Replacements in a nanobody against a GyrI-like protein

The surface this nanobody covers is a patch of helices and neighbouring strands, mixing hydrophobic and charged side chains. It belongs to a GyrI-like small molecule binding domain-containing protein from Glaciihabitans arcticus. All structures and effects described here come from computer prediction and may not reflect real binding.

Target: MSMADLTLPVVAHRESEHYVGIAAKVAIADFGTETPKHFDELAAWAKDHGVQPGLEFIKYDVIDMAGVLSMVFCVVTESAVEGDDRVVAGVLPAGDYGTTTLTGTVDEVFDATAVLVGWAKERGVEWDAADTAEGHAFVSRIERYHTGPGENPEVVEIAIKTR

Starting nanobody: QVQLVESGGGLVQAGGSLRLSCAASGITFEYTVVAWYRQDPGKQRALVARIFSSGSTDYDDSVKGRFTISRDNAKNTVHLQMNSLKPEDTAVYYCNAFNAFYLGSYWGQGTQVTVSS

Backbone model:
């Protein structure tokens, strides 16, 4: 990994958080092109509905073994916000998360995730996830962006809820 | 179903070269960390070389300068170029892949490398 900086992985308690987001099914091959579209759409929706957005994050709900991602492209909200037919509202659960923060580039996020998971496996950490008919489902797995698009270095927080 | 198939092993004289290949089906190597491990009889598998999805590489000290790991995402393959081979390099070599989306780790069945003096 040519990482500029990766915080030491930890298991840390996180409080619950409100969010709104756009749910989508995205093929792995299309991940890079689809992500900006959904965040742009959500930003427009938030503006139109008077919602003050917090930090953007991706929530990975179900990973199909054929390579289709059931994802939610989200922003944090300070309080509960009502969604509609297009935008879902939700709460990230409180609890313990395996977490690390990358300072580098977004294309290094998946390598940083590999480091976190390798660290967790050696320590006997189990993710709050399960195999289902639709794929590998996560209770709460997120990538949170602390920097804007195109900023260098980028700061990306990776957190996966443990059992 | 995910399968990793190693090839390119065999018998070679000391000082010679081999090129190992790992081909995947059921997943793509894009967004994966791929590694070669070796296993000696009665021992745990040991990391030889690793290539991250970003292209960054990591090598065991004993093979630095002699082995080169590379990936070809278009062909869904990873290679280990093994140069200046020594009898001590004799082992079964395994391809391992970790996919950051699935959080899944997969192993091939191994390929034998034998280096004669």
């Amino acid at each position: 990994m040519s990482m500029a900086d990766l915080t030491l992985p930890v298991v840390a308690h996180r409080e619950s958080e409100h969010y709104v987001g756009i749910a989508a099914k995205v093929a792995i091959a299309d991940f890079g092109t689809e992500t900006p579209k959904h965040f742009d759409e959500l930003a427009a929706w938030a503006k139109d509905h008077g919602v003050q957005p917090g930090l953007e994050f991706i929530k990975y709900d179900v990973i199909d073994m054929a390579g289709v991602l059931s994802m939610v492209f989200c922003v944090v909200t300070e309080s509960a916000v009502e969604g509609d037919d297009r935008v879902v509202a939700g709460v990230l659960p409180a609890g313990d998360y395996g977490t690390t923060t990358l300072t580098g580039t977004v294309d290094e996020v998946f390598d940083a995730t590999a480091v976190l998971v390798g660290w967790a496996k050696e320590r006997g950490v189990e993710w709050d996830a399960a195999d289902t008919a639709e794929g590998h489902a996560f209770v709460s797995r997120i990538e949170r962006y602390h920097t804007g698009p195109g900023e260098n270095p980028e700061v990306v927080e990776i957190a996966i809820k443990t059992r | 179903q995910v399968q990793l198939v190693e090839s390119g092993g065999g018998l070679v004289q000391a000082g010679g070269s081999l090129r190992l290949s790992c081909a995947a089906s059921g997943i793509t190597f894009e967004y994966t960390v791929v590694a070669w491990y070796r296993q000696d009889p009665g021992k745990q598998r040991a990391l030889v070389a690793r290539i991250f999805s970003s292209g960054s590489t990591d090598y065991d000290d004993s093979v630095k300068g002699r082995f080169t790991i590379s990936r070809d995402n278009a062909k869904n393959t990873v290679h280990l170029q093994m140069n200046s081979l020594k009898p001590e390099d004799t082992a079964v070599y395994y391809c391992n892949a970790f996919n950051a989306f699935y959080l899944g780790s997969y192993w091939g069945q191994g390929t034998q490398v034998t280096v004669s003096s």

Residues are numbered sequentially along each chain, not by an antibody scheme. Every replacement is made in the binder, on the best design so far.

Do S53I in CDR2 and F101L in CDR3 affect binding? Prediction: they seem to, and binding improves. The binder's Ile53 gives up serine's side-chain hydrogen bond to target Asp111, keeps the backbone one and gains packing against target Phe110. Leu101 trades target Tyr60 and Leu69 for Ile28 and Ile63, while still touching Phe110 and bonding to Arg141 through the backbone. Either could explain the gain, and both are kept.

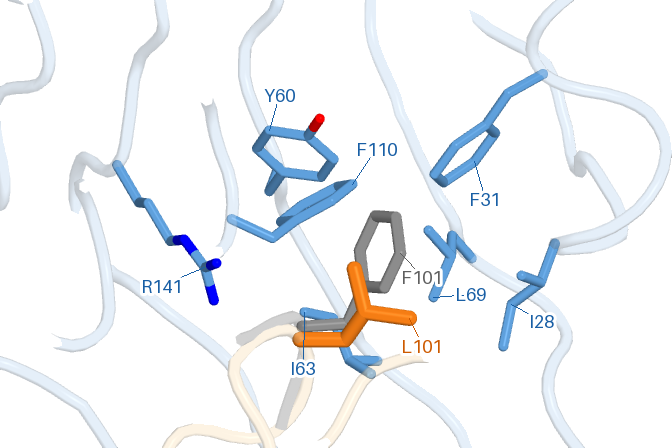
F101L among target Ile28, Ile63, Phe110 and Arg141, with the old side chain gray, the new one orange and target residues blue. Only one of the repeated predictions is pictured each time, with dashes for its possible hydrogen bonds; a bond that most other predictions lack is treated as absent in the text.

Would S54T with A100V hurt the binder's grip? Prediction: no, it would improve it. The binder's Thr54 preserves serine's hydrogen bonds to target Asp111 and adds packing there and on Glu108. In CDR3, Val100 extends alanine's contact with target Phe110 to Ala114. These small additions plausibly fill spare room, and both carry forward.

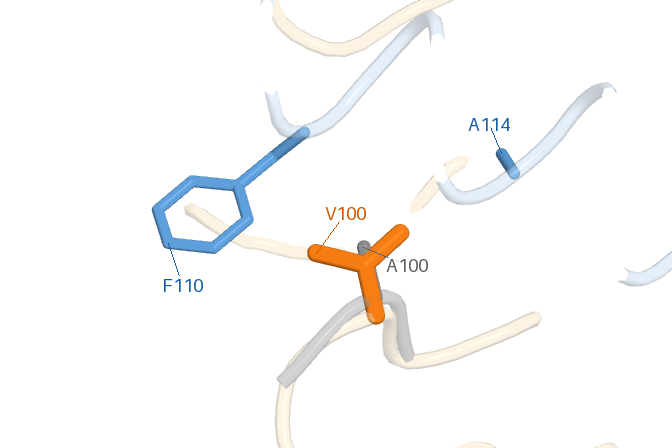
A100V beside target Phe110 and Ala114.

Is binding up, down or flat after F98L? Prediction: up. Leucine touches the same target helix residues as phenylalanine, Ala114 and Val117, while the binder's Phe52 gains target Ala114 and Ile53 loses Phe110. The smaller side chain may sit more comfortably against the helix, though the contacts do not settle this. Leu98 stays.

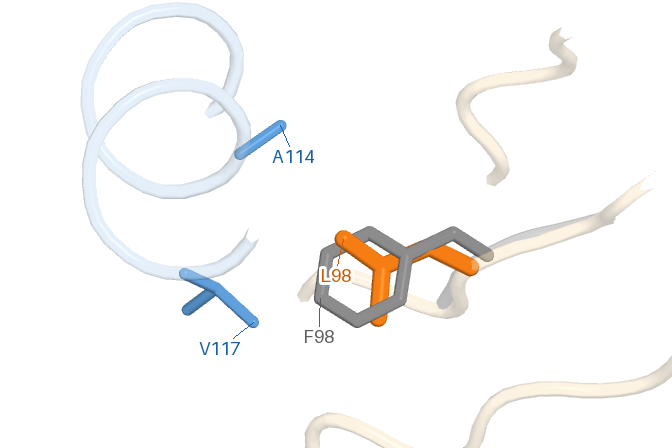
F98L beside target Ala114 and Val117.

Would V100L with L103K outcompete the best design so far? Prediction: no, it would plausibly lose by a wide margin. No reliable binding arrangement emerges. The binder's Leu103 normally rests on target Val117, Phe138 and Arg141, so lysine could bring like charges together, while leucine at 100 could crowd the helix. Neither is kept.

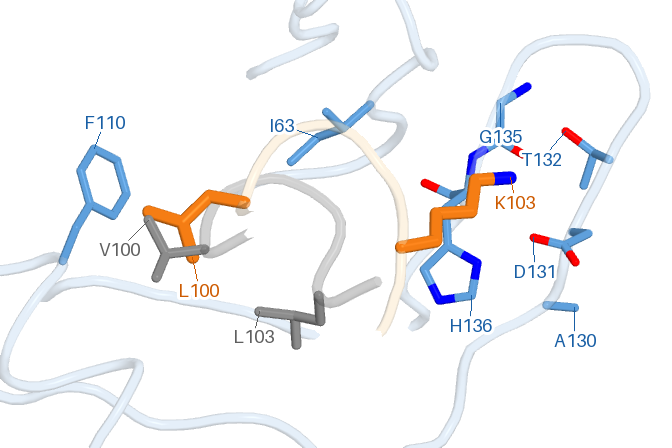
L103K and V100L laid onto the earlier design's pose, with target residues including Ile63, Phe110 and His136.

Where does I53T with V100D stand against the best design so far? Prediction: far behind. The binder's placement is again uncertain, so its contacts cannot be read. Aspartate would put a charge where valine meets target Phe110 and Ala114, a likely cost, but threonine may contribute too. Both are dropped.

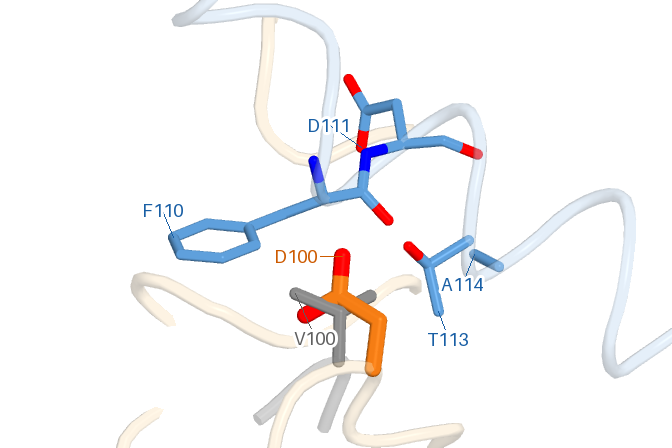
V100D near target Phe110, Asp111, Thr113 and Ala114.

Do Y31H and V33I, both in CDR1, change binding? Prediction: they appear to weaken it greatly. The binder's His31 keeps tyrosine's contact with target Ile28 but loses Phe110. Ile33 reaches target Asp111 as well as Ala114, and the binder's Phe52 loses Ala114 and Val115. Lost aromatic packing or crowding could be responsible, and the pair is discarded.

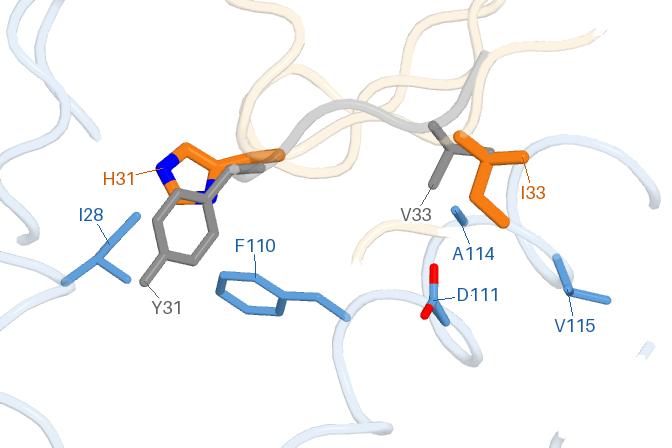
V33I and Y31H with target Ile28, Phe110, Asp111, Ala114 and Val115.

Would L101F with Y102F loosen the binder's hold? Prediction: no, binding should hold about steady. The binder's Phe101 adds target Tyr60 and Leu69 to leucine's contacts, and Phe102 adds Asp64 to tyrosine's Ile63 and Met65. Touching more of the target brings no clear gain here, so the best design so far stands.

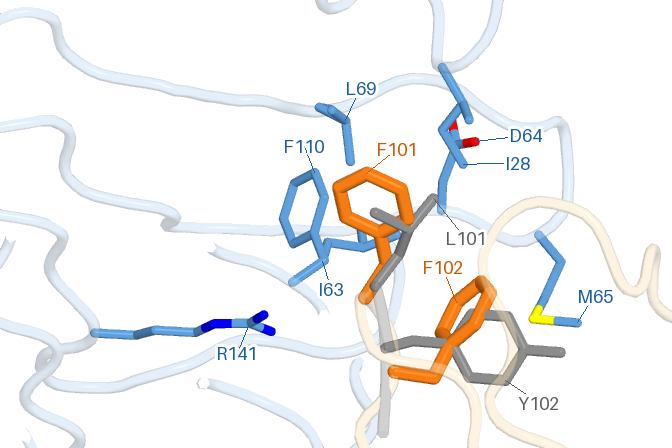
L101F and Y102F with target Ile28, Ile63, Asp64, Met65, Leu69 and Phe110.

Does binding rise, fall or stay flat after I53T with L103E? Prediction: it falls sharply. The binder's Thr53 adds a side-chain hydrogen bond to target Asp111. Glu103 bonds to target Trp127 and His136 but loses leucine's packing on Arg141. The new bonds may not repay the cost of pulling polar groups out of water, especially beside target Val117 and Phe138. Neither replacement stays.

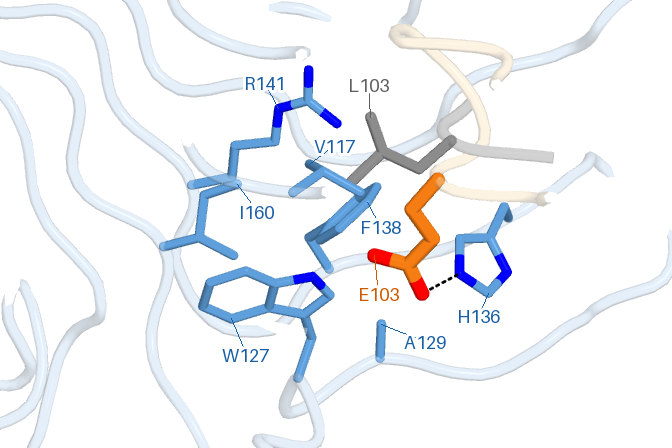
L103E among target Val117, Trp127, His136, Phe138 and Arg141.

Would I53M with L101I beat the best design so far? Prediction: no, it would probably lose badly. The binder's Met53 keeps the backbone bond to target Asp111 and adds Phe110, while Ile101 retains leucine's partners and adds target Leu69. These contacts do not explain the drop, and both replacements are set aside.

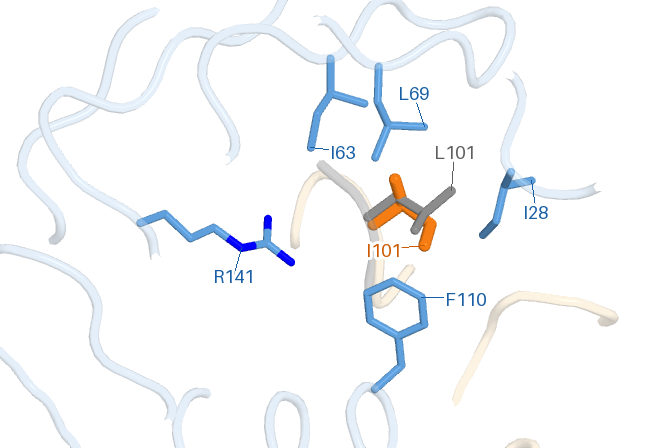
L101I among target Ile28, Ile63, Leu69, Phe110 and Arg141.

How does V100F compare with the best design so far? Prediction: it trails far behind. The ring keeps target Phe110 but swaps Ala114 for Ile28. The binder's Leu101 also loses target Phe110, and Phe52 loses Ala114. This lone replacement suggests that the site is too tight for a large side chain, and Val100 remains.

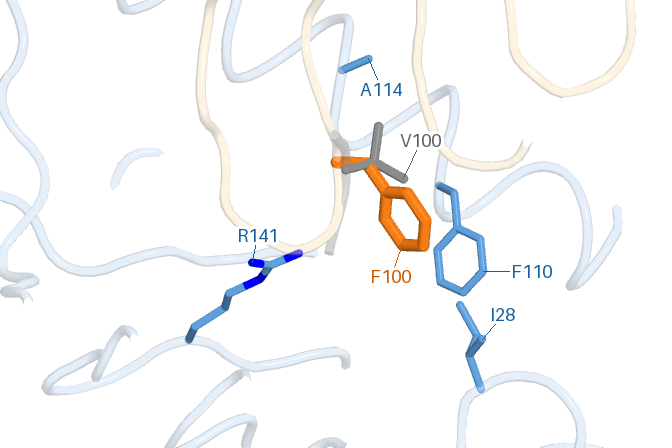
V100F with target Ile28, Phe110, Ala114 and Arg141.

Does I53Q with S105Q make a difference to binding? Prediction: it seems to, and binding weakens greatly. The binder's Gln53 adds a side-chain hydrogen bond to target Asp111, but the binder shifts and Thr54 loses its backbone bond to that residue. Gln105, in CDR3, only grazes target Lys121, as serine does. A disturbed CDR2 is a plausible cause, and the pair is dropped.

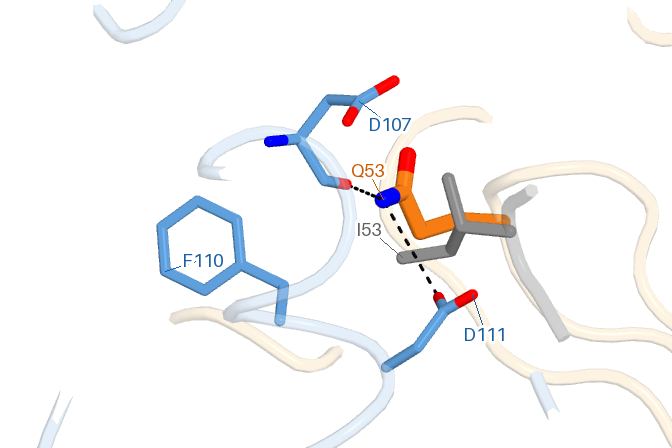
I53Q near target Asp107, Phe110 and Asp111.

Would L101F with L103N hurt the binder's grip? Prediction: yes, it would weaken it. The binder shifts, and its Phe101 lacks leucine's backbone bond to target Arg141. Asn103 leaves target Val117, Phe138 and Arg141 for Trp127 and His136. Since Phe101 is tolerated alongside Y102F, asparagine is the likelier culprit. Neither is kept.

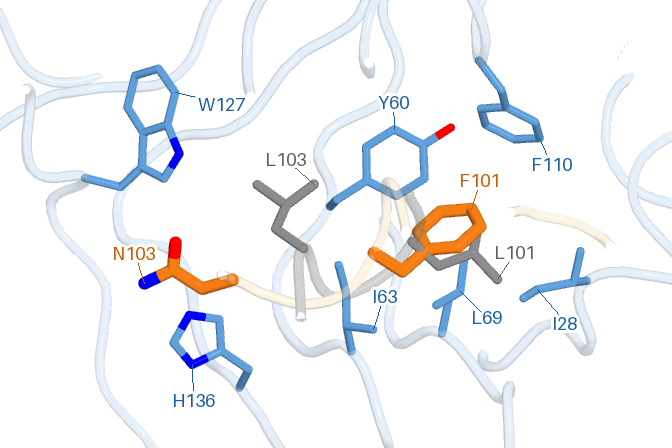
L101F and L103N with target Ile28, Ile63, Phe110, Trp127 and His136.

Is binding up, down or flat after Y102F with S105E? Prediction: up. The binder's Phe102 adds target Asp64 and His136 to Ile63 and Met65. Glu105 rests against target Lys121, where opposite charges may help, and Leu103 gains target Trp127 and Ile160. The credit cannot be divided, and both replacements carry forward.

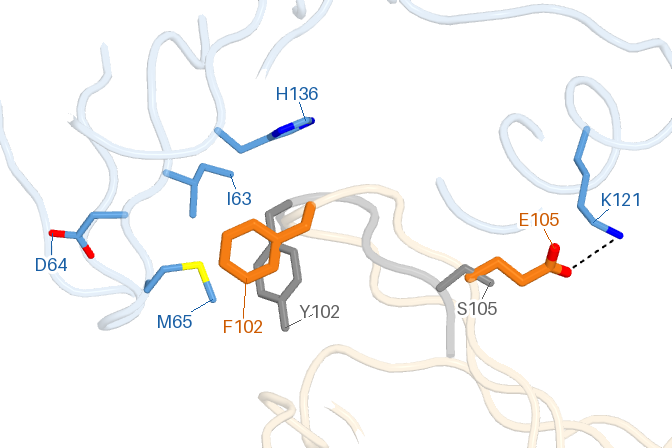
Y102F and S105E with target Ile63, Asp64, Met65, Lys121 and His136.

Would F52W in CDR2 outcompete the best design so far? Prediction: plausibly not, as they look evenly matched. Tryptophan keeps target Asp111 and Val115 and exchanges Ala114 for Met1. The larger ring seems to rearrange the packing without improving it, so Phe52 stays.

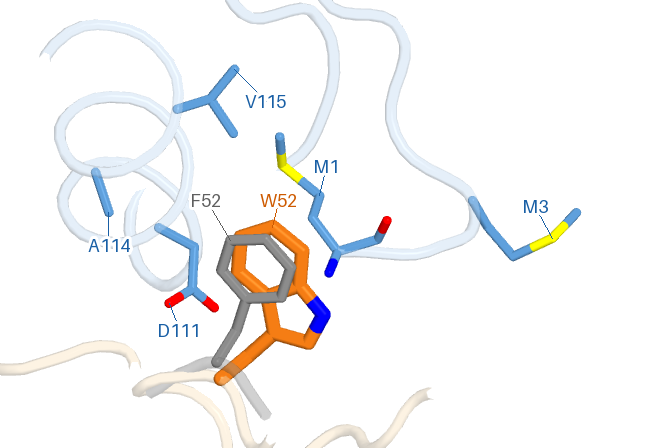
F52W with target Met1, Met3, Asp111, Ala114 and Val115.

Where does L98A with E105G stand relative to the best design so far? Prediction: far behind. The binder's Ala98 still touches target Ala114 and Val117, but Gly105 only brushes Val117 and Lys121. Leu101 loses target Phe110, and Phe102 loses Asp64. Trimming both side chains may leave CDR3 poorly supported, as well as removing a helpful charge. Both are discarded.

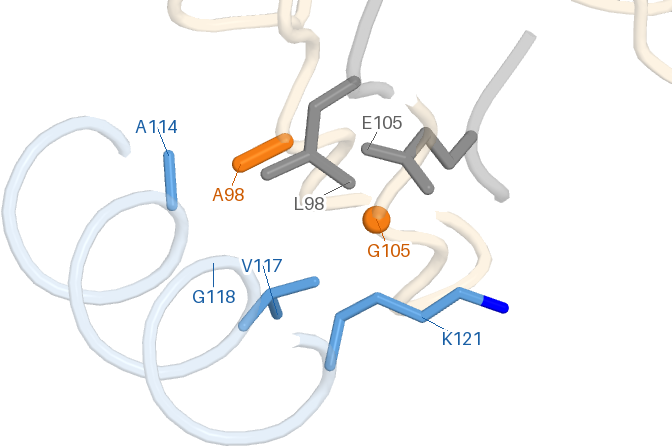
L98A and E105G with target Ala114, Val117, Gly118 and Lys121.

Do V33A and D58V affect binding? Prediction: they seem to, and binding improves. The binder's Ala33 eases away from valine's partner, target Ala114. In CDR2, Val58 has no lasting target contact, whereas aspartate grazes Met1. Leu98 moves from target Ala114 and Val117 to Gly118, and Val100 gains Thr113. Less bulk at 33 may let the helix settle, though the contacts give no clear reason. Both are kept.

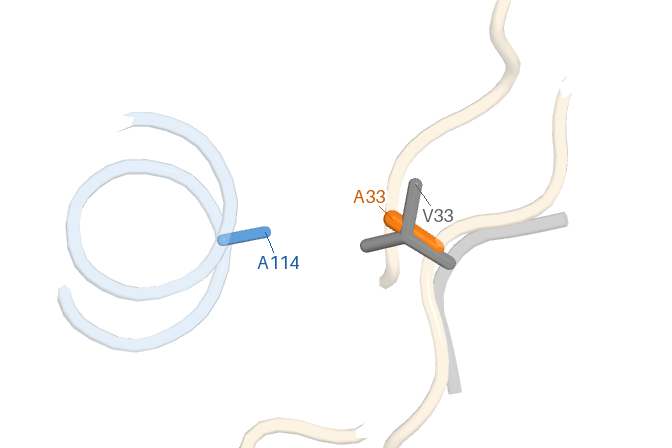
V33A beside target Ala114.

This design is the best overall. It carries V33A, S53I, S54T, D58V, F98L, A100V, F101L, Y102F and S105E, and is predicted to bind far better than the start, with a confidently modelled interface.

Final nanobody: QVQLVESGGGLVQAGGSLRLSCAASGITFEYTAVAWYRQDPGKQRALVARIFITGSTVYDDSVKGRFTISRDNAKNTVHLQMNSLKPEDTAVYYCNALNVLFLGEYWGQGTQVTVSS

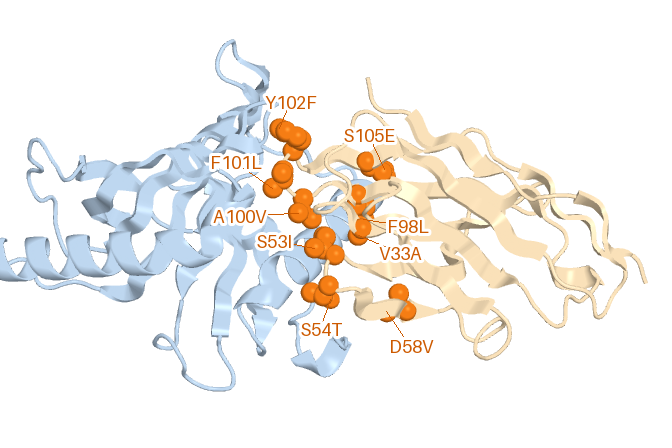
The final complex, with the target pale blue, the binder pale orange and side chains that differ from the start as orange spheres.

The predictions favor a binder that covers target Phe110 and the adjoining helix with closely fitted hydrophobic side chains, anchored by hydrogen bonds to target Asp111 and Arg141. In CDR3, that means leucine at 98, compact valine at 100, leucine or perhaps phenylalanine at 101, and an aromatic ring at 102 against target Ile63 and Met65. Position 103 suits leucine, against target Val117, Trp127 and Phe138, and 105 suits glutamate beside target Lys121. Elsewhere they favor tyrosine at 31, a small residue at 33, an aromatic at 52, isoleucine at 53 and a small hydroxyl-bearing side chain at 54.

The computed results argue against a large ring or a charge at binder position 100, polar or charged residues at 103, giving up Ile53, and trimming 98 and 105 together. Most of these preferences rest on paired replacements, and only those at 52, 98 and 100 have support from single ones. Extra contacts or hydrogen bonds alone are no guarantee of better predicted binding.